Nanobody design against a bacterial YCII-related domain-containing protein

Target, a YCII-related domain-containing protein (possibly a single domain of it): MYLFLVNYKKPLEEVEKNLEAHRAYLDKYYSLKKFIFSGRRNPRTGGCILCNASNEAEVKAIIKEDPFYFKGIADYEILDISLTKYAAGFEKFL

Starting nanobody, numbered sequentially rather than by an antibody scheme: QVQLVETGGGLVQPGGSLRLSCTASGFNFADYSMTWYRQAPGKQRELVAVIYYVDNDTNYTDSVRGRFTISRDNTKNMVYLQMNSLKPEDTAVYYCNVLGADSWGQGTQVTVSS

Co-folded model of the target and the binder:
């Protein structure tokens, strides 16, 4: 299980110009059942994405498709997480 | 539904070459990055190569870099893996897939043996 911290490197104006393309990227990986959730952080310095992927090589390839990443709008921090506990019903995403 | 058919595997001597092909259907092929994976007996499936749909950039696992080349033909919905300078450690079942997909075809067996 991988948690991405998406950290903005450009002003919010540039982020907003590319938000539609970023959302299309998210929708693609939701439809592939890789992304479980995504959200905007408070304060608005970036976002996060929970990704169910098998390994780091796959994760890095998925990240490279994000317009925020390949246009230099954001950097990604990748947290490799071993789930130890979760709420009932969450297992449908595993 | 995504369908993937791998062909071109076979038995080859060390130092030989093979070209794998993958026919893809059931999705808008040009909008997706494509991958080759392999699985050797008793091992987990591993990413070998990726070709990105945005710019056709490529990347490879270190053990095949310089020997293998991934390519695609968006007009035919085909992905290829050219494998040169084959080694016994390249022996595996090879699978193509959409980047991030969990659906797998039958794969094609590659055996490198003297």
């Amino acid at each position: 299980m991988y948690l991405f911290l998406v950290n903005y490197k450009k002003p919010l104006e540039e982020v907003e110009k590319n938000l539609e393309a970023h959302r299309a990227y998210l929708d693609k990986y939701y439809s592939l059942k890789k992304f479980i959730f995504s959200g905007r952080r408070n304060p608005r310095t970036g976002g996060c994405i929970l990704c169910n992927a098998s390994n780091e090589a796959e994760v890095k390839a998925i990240i490279k498709e994000d317009p925020f990443y390949f246009k230099g709008i954001a950097d990604y921090e990748i947290l490799d997480i071993s789930l130890t506990k979760y709420a009932a019903g969450f297992e449908k995403f595993l | 539904q995504v369908q993937l058919v791998e062909t071109g595997g076979g038995l080859v001597q060390p130092g030989g070459s093979l070209r794998l092909s993958c026919t893809a259907s059931g999705f808008n092929f040009a909008d997706y990055s494509m991958t080759w994976y392999r699985q050797a007996p008793g091992k987990q499936r591993e990413l070998v190569a990726v070709i990105y749909y945005v710019d056709n950039d490529t990347n490879y696992t270190d053990s095949v870099r310089g020997r293998f080349t991934i390519s695609r033909d968006n007009t035919k919905n085909m992905v290829y893996l050219q494998m040169n300078s084959l080694k016994p450690e390249d022996t595996a079942v090879y699978y193509c897939n959409v980047l991030g997909a969990d659906s797998w075809g039958q794969g094609t067996q590659v055996t490198v043996s003297s």

All structures and binding outcomes here were model predictions, and experiments might show something different.

Step 1. V54T, in the binder's CDR2, scored far below the starting design. Valine had rested against target F70, whereas the variant could not be placed reliably on the target. Threonine has nearly the same shape but swaps a methyl group for a hydroxyl, which suggested that this contact needed a nonpolar partner.

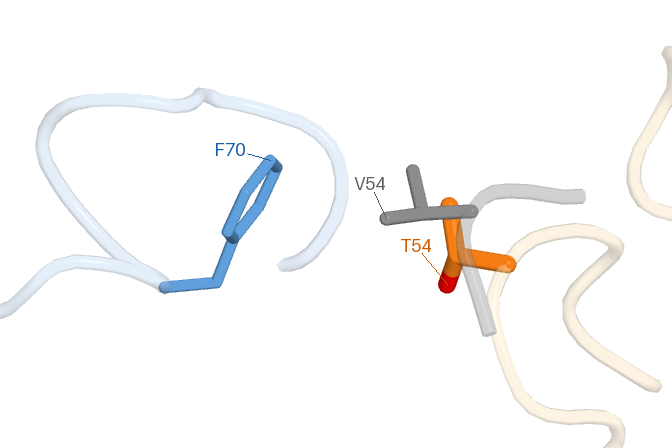
V54T beside target F70, with the old side chain in gray, the new one in orange and the target in blue. Here and below, any dashes link polar atoms that lie close in one sampled model; a bond that most other predictions lack is treated as absent in the text.

Step 2. L99F, in CDR3, was predicted to bind far more weakly than the starting design. Leucine had nestled against A61 and I62 on a target helix, and with phenylalanine no dependable binding mode emerged. Both side chains are hydrophobic, so the larger, rigid ring was probably a poor fit.

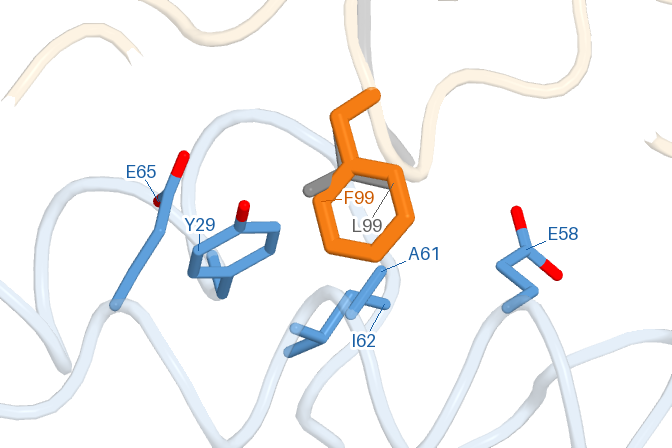
L99F overlaid on the earlier design's pose, with target Y29, E58, A61, I62 and E65.

Step 3. With Y32D, in CDR1, predicted affinity fell sharply. Tyrosine had lain against target K28, and the modelled complex became uncertain without it. Although aspartate can pair with a lysine's charge, this position seemed to benefit more from a broad ring that could cover the lysine's hydrocarbon stem.

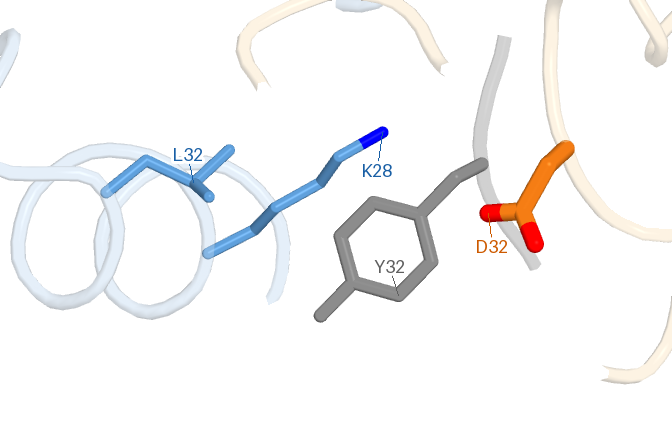
Y32D with target K28 and L32.

Step 4. D31Y, in CDR1, ranked about level with the starting design and was not kept. Both residues hydrogen-bonded to target K28 through the binder's backbone. Such a bond does not require a particular side chain, which may explain why so large a chemical change mattered so little here.

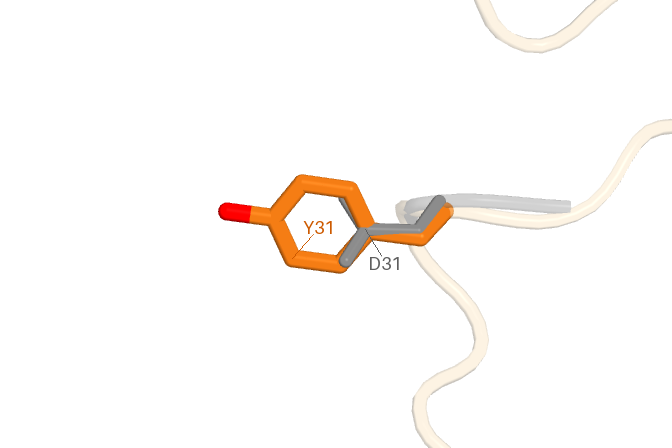
D31Y, with no target residue near enough to be drawn.

Step 5. V54I left predicted affinity essentially unchanged, and valine stayed. Isoleucine preserved the contact with target F70 and also reached E65, to no evident benefit. Together with step 1, this suggested that staying hydrophobic mattered more at position 54 than adding surface.

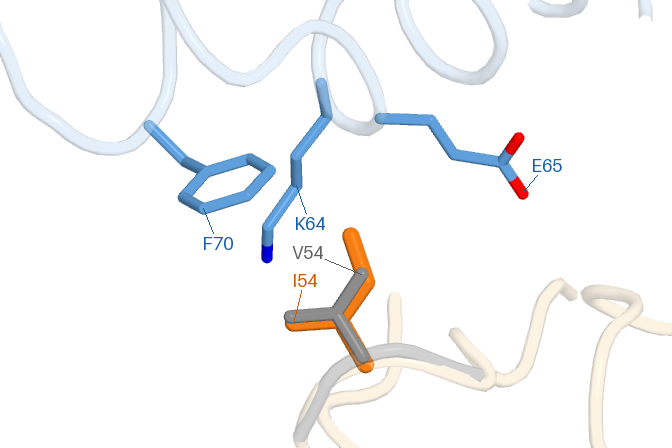
V54I with target K64, E65 and F70.

Step 6. S33K, in CDR1, ranked far lower than the starting design. Serine had formed a hydrogen bond with target E65, while the lysine variant had no convincing placement. A positive charge might seem suited to glutamate, but a long side chain probably lacked room where a short hydroxyl already reached its partner.

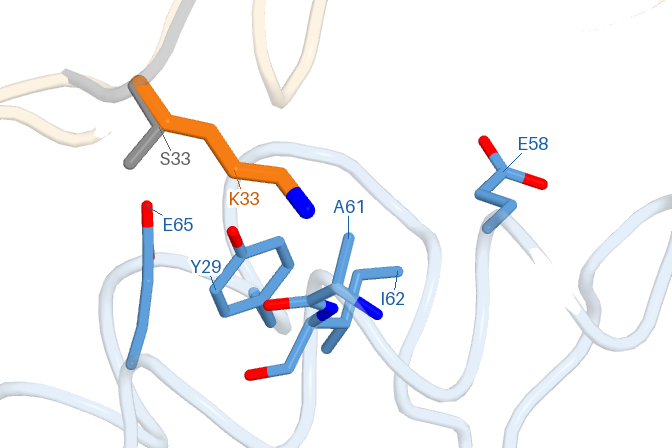
S33K overlaid on the earlier design's pose, with target Y29, E58, A61, I62 and E65.

Step 7. L99D scored far below the starting design. Leucine's packing against target A61 and I62 gave way to an unreliable model of the complex. The likely cost was burying a charge against nonpolar side chains, possibly worsened by the target's nearby acidic residues, E58 and E65.

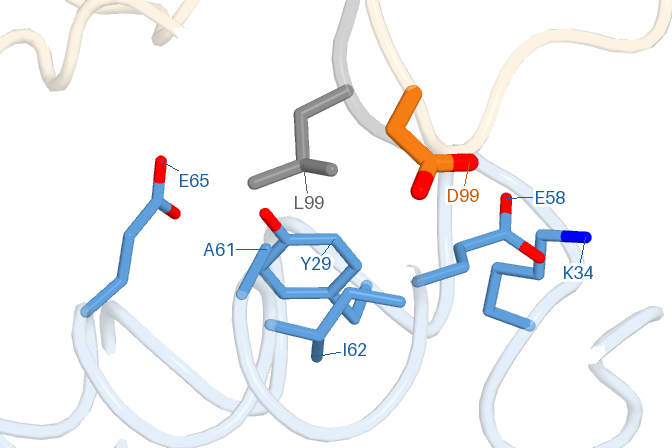
L99D overlaid on the earlier design's pose, with target Y29, K34, E58, A61, I62 and E65.

Step 8. Y52I, in CDR2, was predicted to bind more tightly and became the current lead. Isoleucine retained tyrosine's contacts with target A61 and K64. Elsewhere, binder V50 came into contact with A61, and binder D102 lost its salt bridge to target K34. The smaller side chain may have let CDR2 settle closer to the helix, outweighing the lost charge pair.

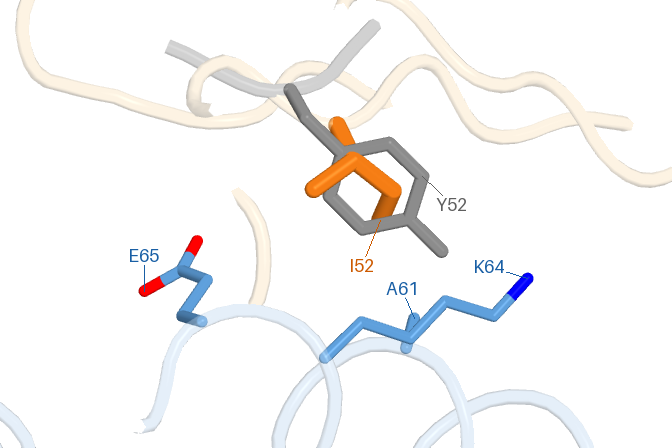
Y52I with target A61, K64 and E65.

Step 9. Predicted affinity fell steeply when Y53R was added to CDR2 of the current lead. Tyrosine had leaned on target E65, and the arginine variant found no well-defined position on the target. As in step 3, an opposite charge did not substitute for a ring, perhaps because the contact depended mainly on shape.

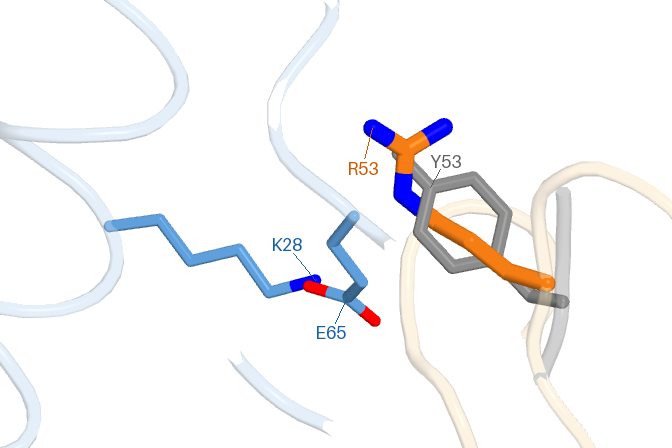
Y53R with target K28 and E65.

Step 10. G100M, in CDR3, ranked far lower than the current lead. Glycine had only grazed target L32, K34 and E58, and methionine left the binding mode unresolved. Such light contact need not mean an empty pocket: there may have been little room, or the loop may have needed glycine's flexibility.

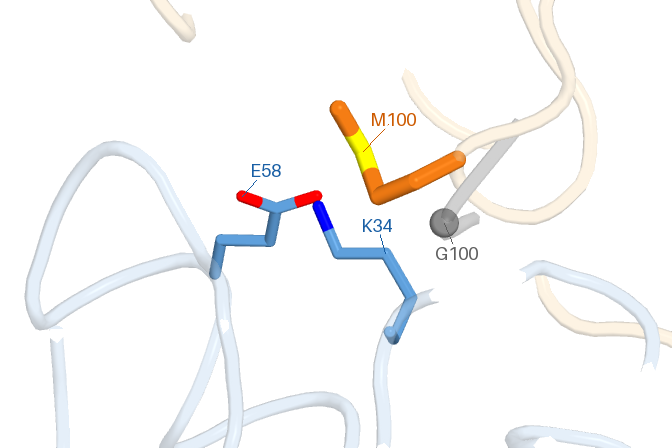
G100M overlaid on the earlier design's pose, with target K34 and E58.

Step 11. G100S was predicted to bind more weakly than the current lead. Where glycine had made only glancing contact, serine pressed against target K34 and hydrogen-bonded to E58. These added contacts did not explain the decline, though loop strain or the cost of stripping water from polar groups could have offset them.

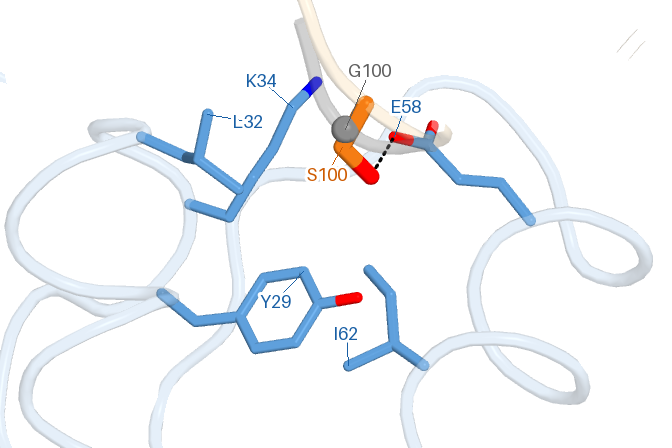
G100S with target Y29, L32, K34, E58 and I62.

Step 12. Y53F scored about the same as the current lead and was not carried forward. Phenylalanine lay against target E65 just as tyrosine had. Set beside the arginine result, this implied that the aromatic ring did the useful work and the hydroxyl was dispensable.

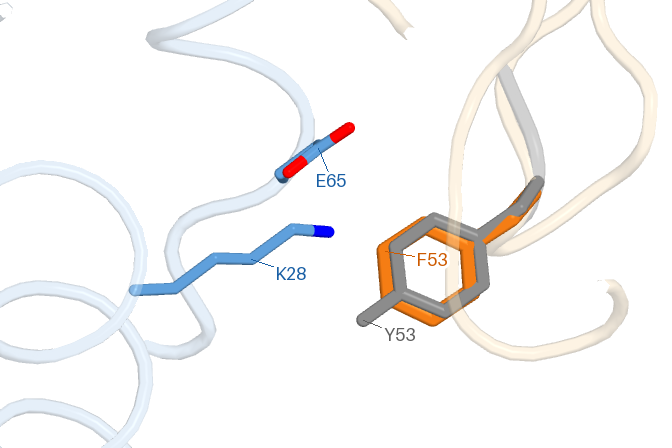
Y53F with target K28 and E65.

Step 13. With D31T, predicted affinity held steady, so the current lead was unchanged. The backbone hydrogen bond to target K28 persisted with threonine. Aspartate's negative charge therefore appeared to contribute little, despite the neighbouring lysine.

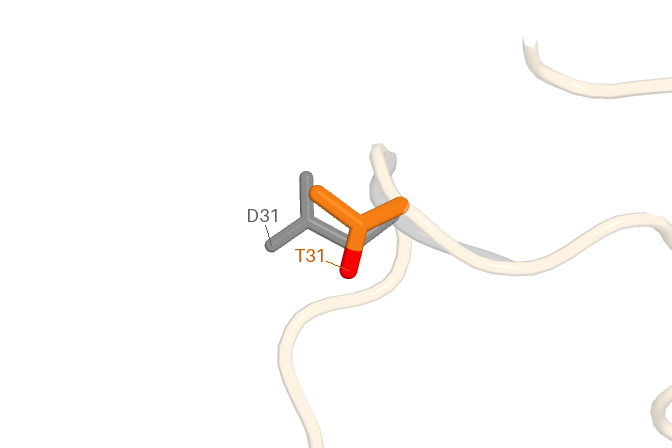
D31T, with no target residue near enough to be drawn.

Step 14. G100P scored far below the current lead. Glycine had brushed target L32, K34 and E58, whereas proline yielded no trustworthy complex. Proline's ring restricts the backbone, and it probably ruled out a loop shape that glycine could readily adopt.

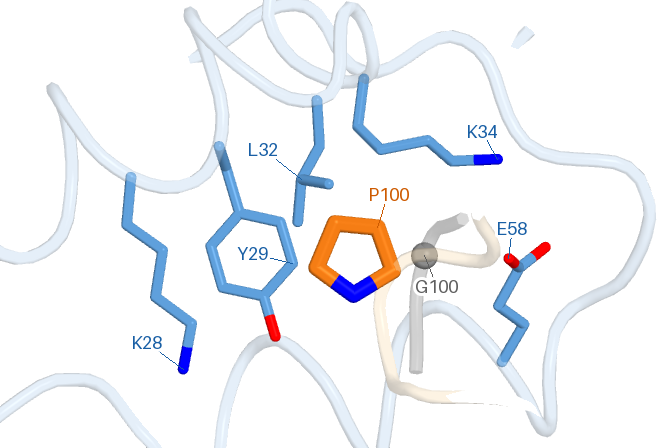
G100P overlaid on the earlier design's pose, with target K28, Y29, L32, K34 and E58.

Step 15. L99I was predicted to bind far more weakly than the current lead. Leucine had fitted against target A61 and I62, yet its isomer left the binder without a reliable placement. Isoleucine branches closer to the backbone, so this site seemed to demand a particular shape as well as suitable size and hydrophobicity.

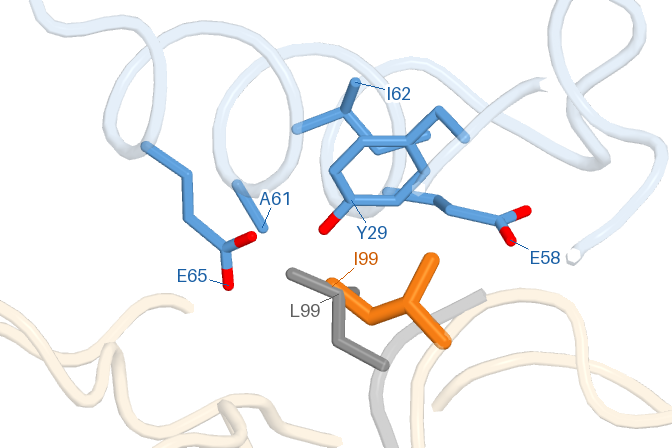
L99I with target Y29, E58, A61, I62 and E65.

Step 16. When D31Y was tried again, now alongside I52, predicted affinity rose, and Y52I+D31Y became the current lead. Tyrosine kept the backbone hydrogen bond to target K28 and also packed against that residue, which it had not done in step 4. Y52I may have shifted the binder enough to bring the ring within reach, a sign that a mutation's value can depend on its background.

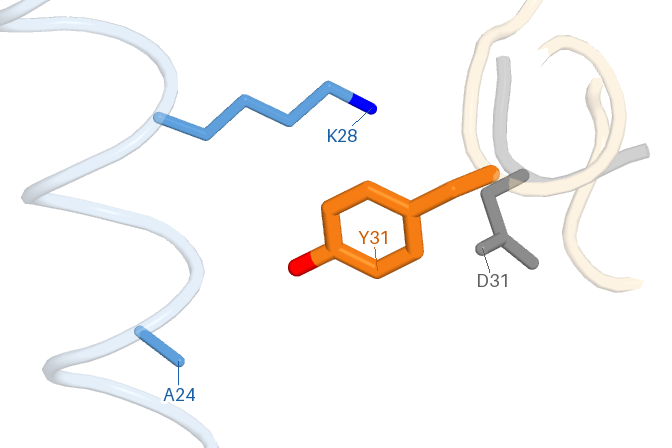
D31Y with target A24 and K28.

Step 17. G100P, repeated on the new lead, ranked far lower. In this lead, the backbone of G100 hydrogen-bonded to target E58, while the proline variant again could not be positioned with confidence. Proline both stiffens the loop and lacks a backbone amide hydrogen, and either feature could have disrupted that bond.

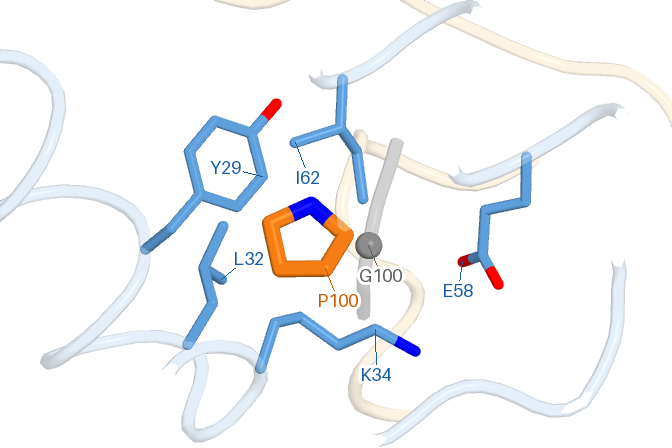
G100P overlaid on the earlier design's pose, with target Y29, L32, K34, E58 and I62.

Step 18. S33D brought a large fall in predicted affinity. Serine had hydrogen-bonded to target E65, and no credible arrangement was found with aspartate, which probably repelled the glutamate. Since lysine had also fared badly, the position appeared to suit a small, neutral hydrogen-bond donor.

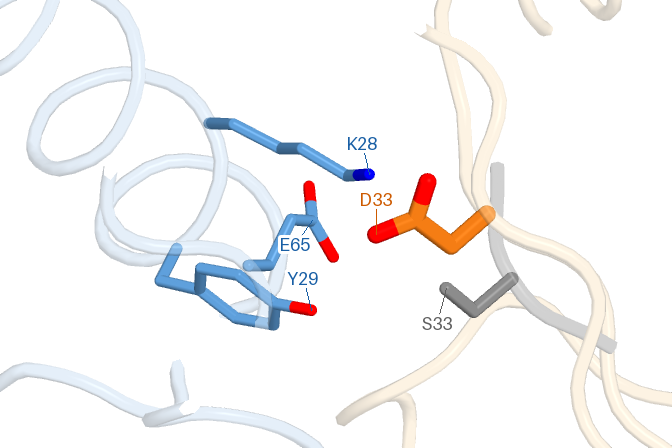
S33D with target K28, Y29 and E65.

Step 19. D55G, in CDR2, scored below the current lead and was dropped. Neither residue made lasting contact with the target, so the contacts offered no explanation. One possibility was that glycine loosened the loop carrying binder residues 52 to 54.

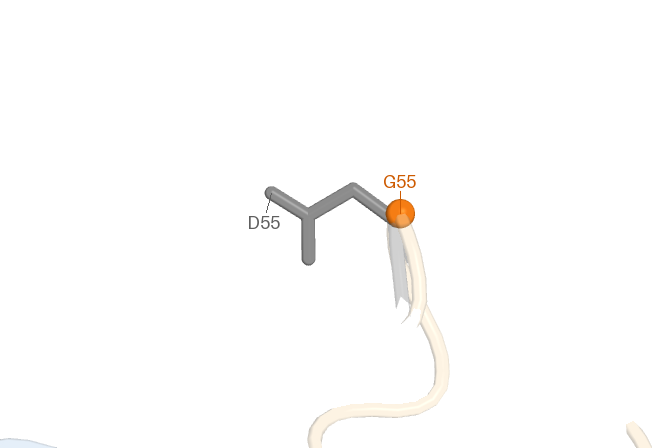
D55G, with no target residue near enough to be drawn.

The best design overall was Y52I+D31Y. It ranked far higher than the starting nanobody, and its interface was predicted with moderate confidence.

Final sequence: QVQLVETGGGLVQPGGSLRLSCTASGFNFAYYSMTWYRQAPGKQRELVAVIIYVDNDTNYTDSVRGRFTISRDNTKNMVYLQMNSLKPEDTAVYYCNVLGADSWGQGTQVTVSS

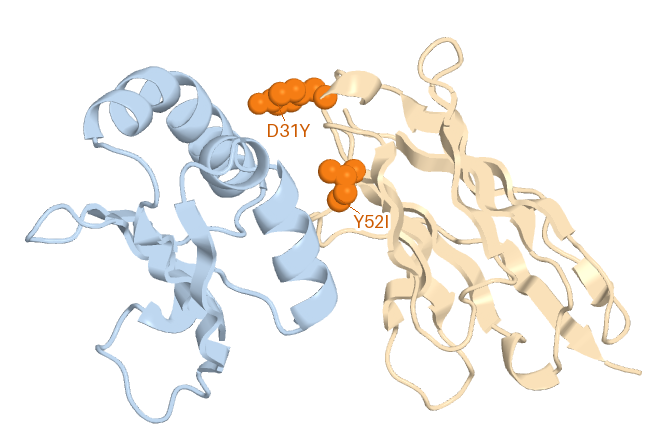
The whole final complex, with the target in pale blue, the binder in pale orange and the side chains changed by Y52I+D31Y as orange spheres.

Against this target, the predictions favored closely fitting aliphatic side chains along the helical surface from A57 to K64. Binder L99 met target A61 and I62 and tolerated none of the replacements tried. Binder I52, preferred over tyrosine, covered A61 and K64, supported by V50 on A61 and framework L47 on A57. Target F70 called for a nonpolar residue at binder position 54, where valine and isoleucine served about equally.

Around the target's charged residues, the predictions often favored aromatic packing: binder Y32 and, in the I52 background, Y31 against K28, and tyrosine or phenylalanine at position 53 against E65. Polar links ran from binder S33 to E65, from the backbone of position 31 to K28, and from the backbone of G100 to E58. Binder D57 kept a salt bridge to target K64, although its importance was never tested.

The changes to avoid, by these predictions, were charged replacements at binder positions 32, 33, 53 and 99, even seemingly complementary ones, along with a polar group at 54, a different shape at 99 and glycine at 55. Position 100 was best left as glycine, since every side chain tried there lowered predicted affinity.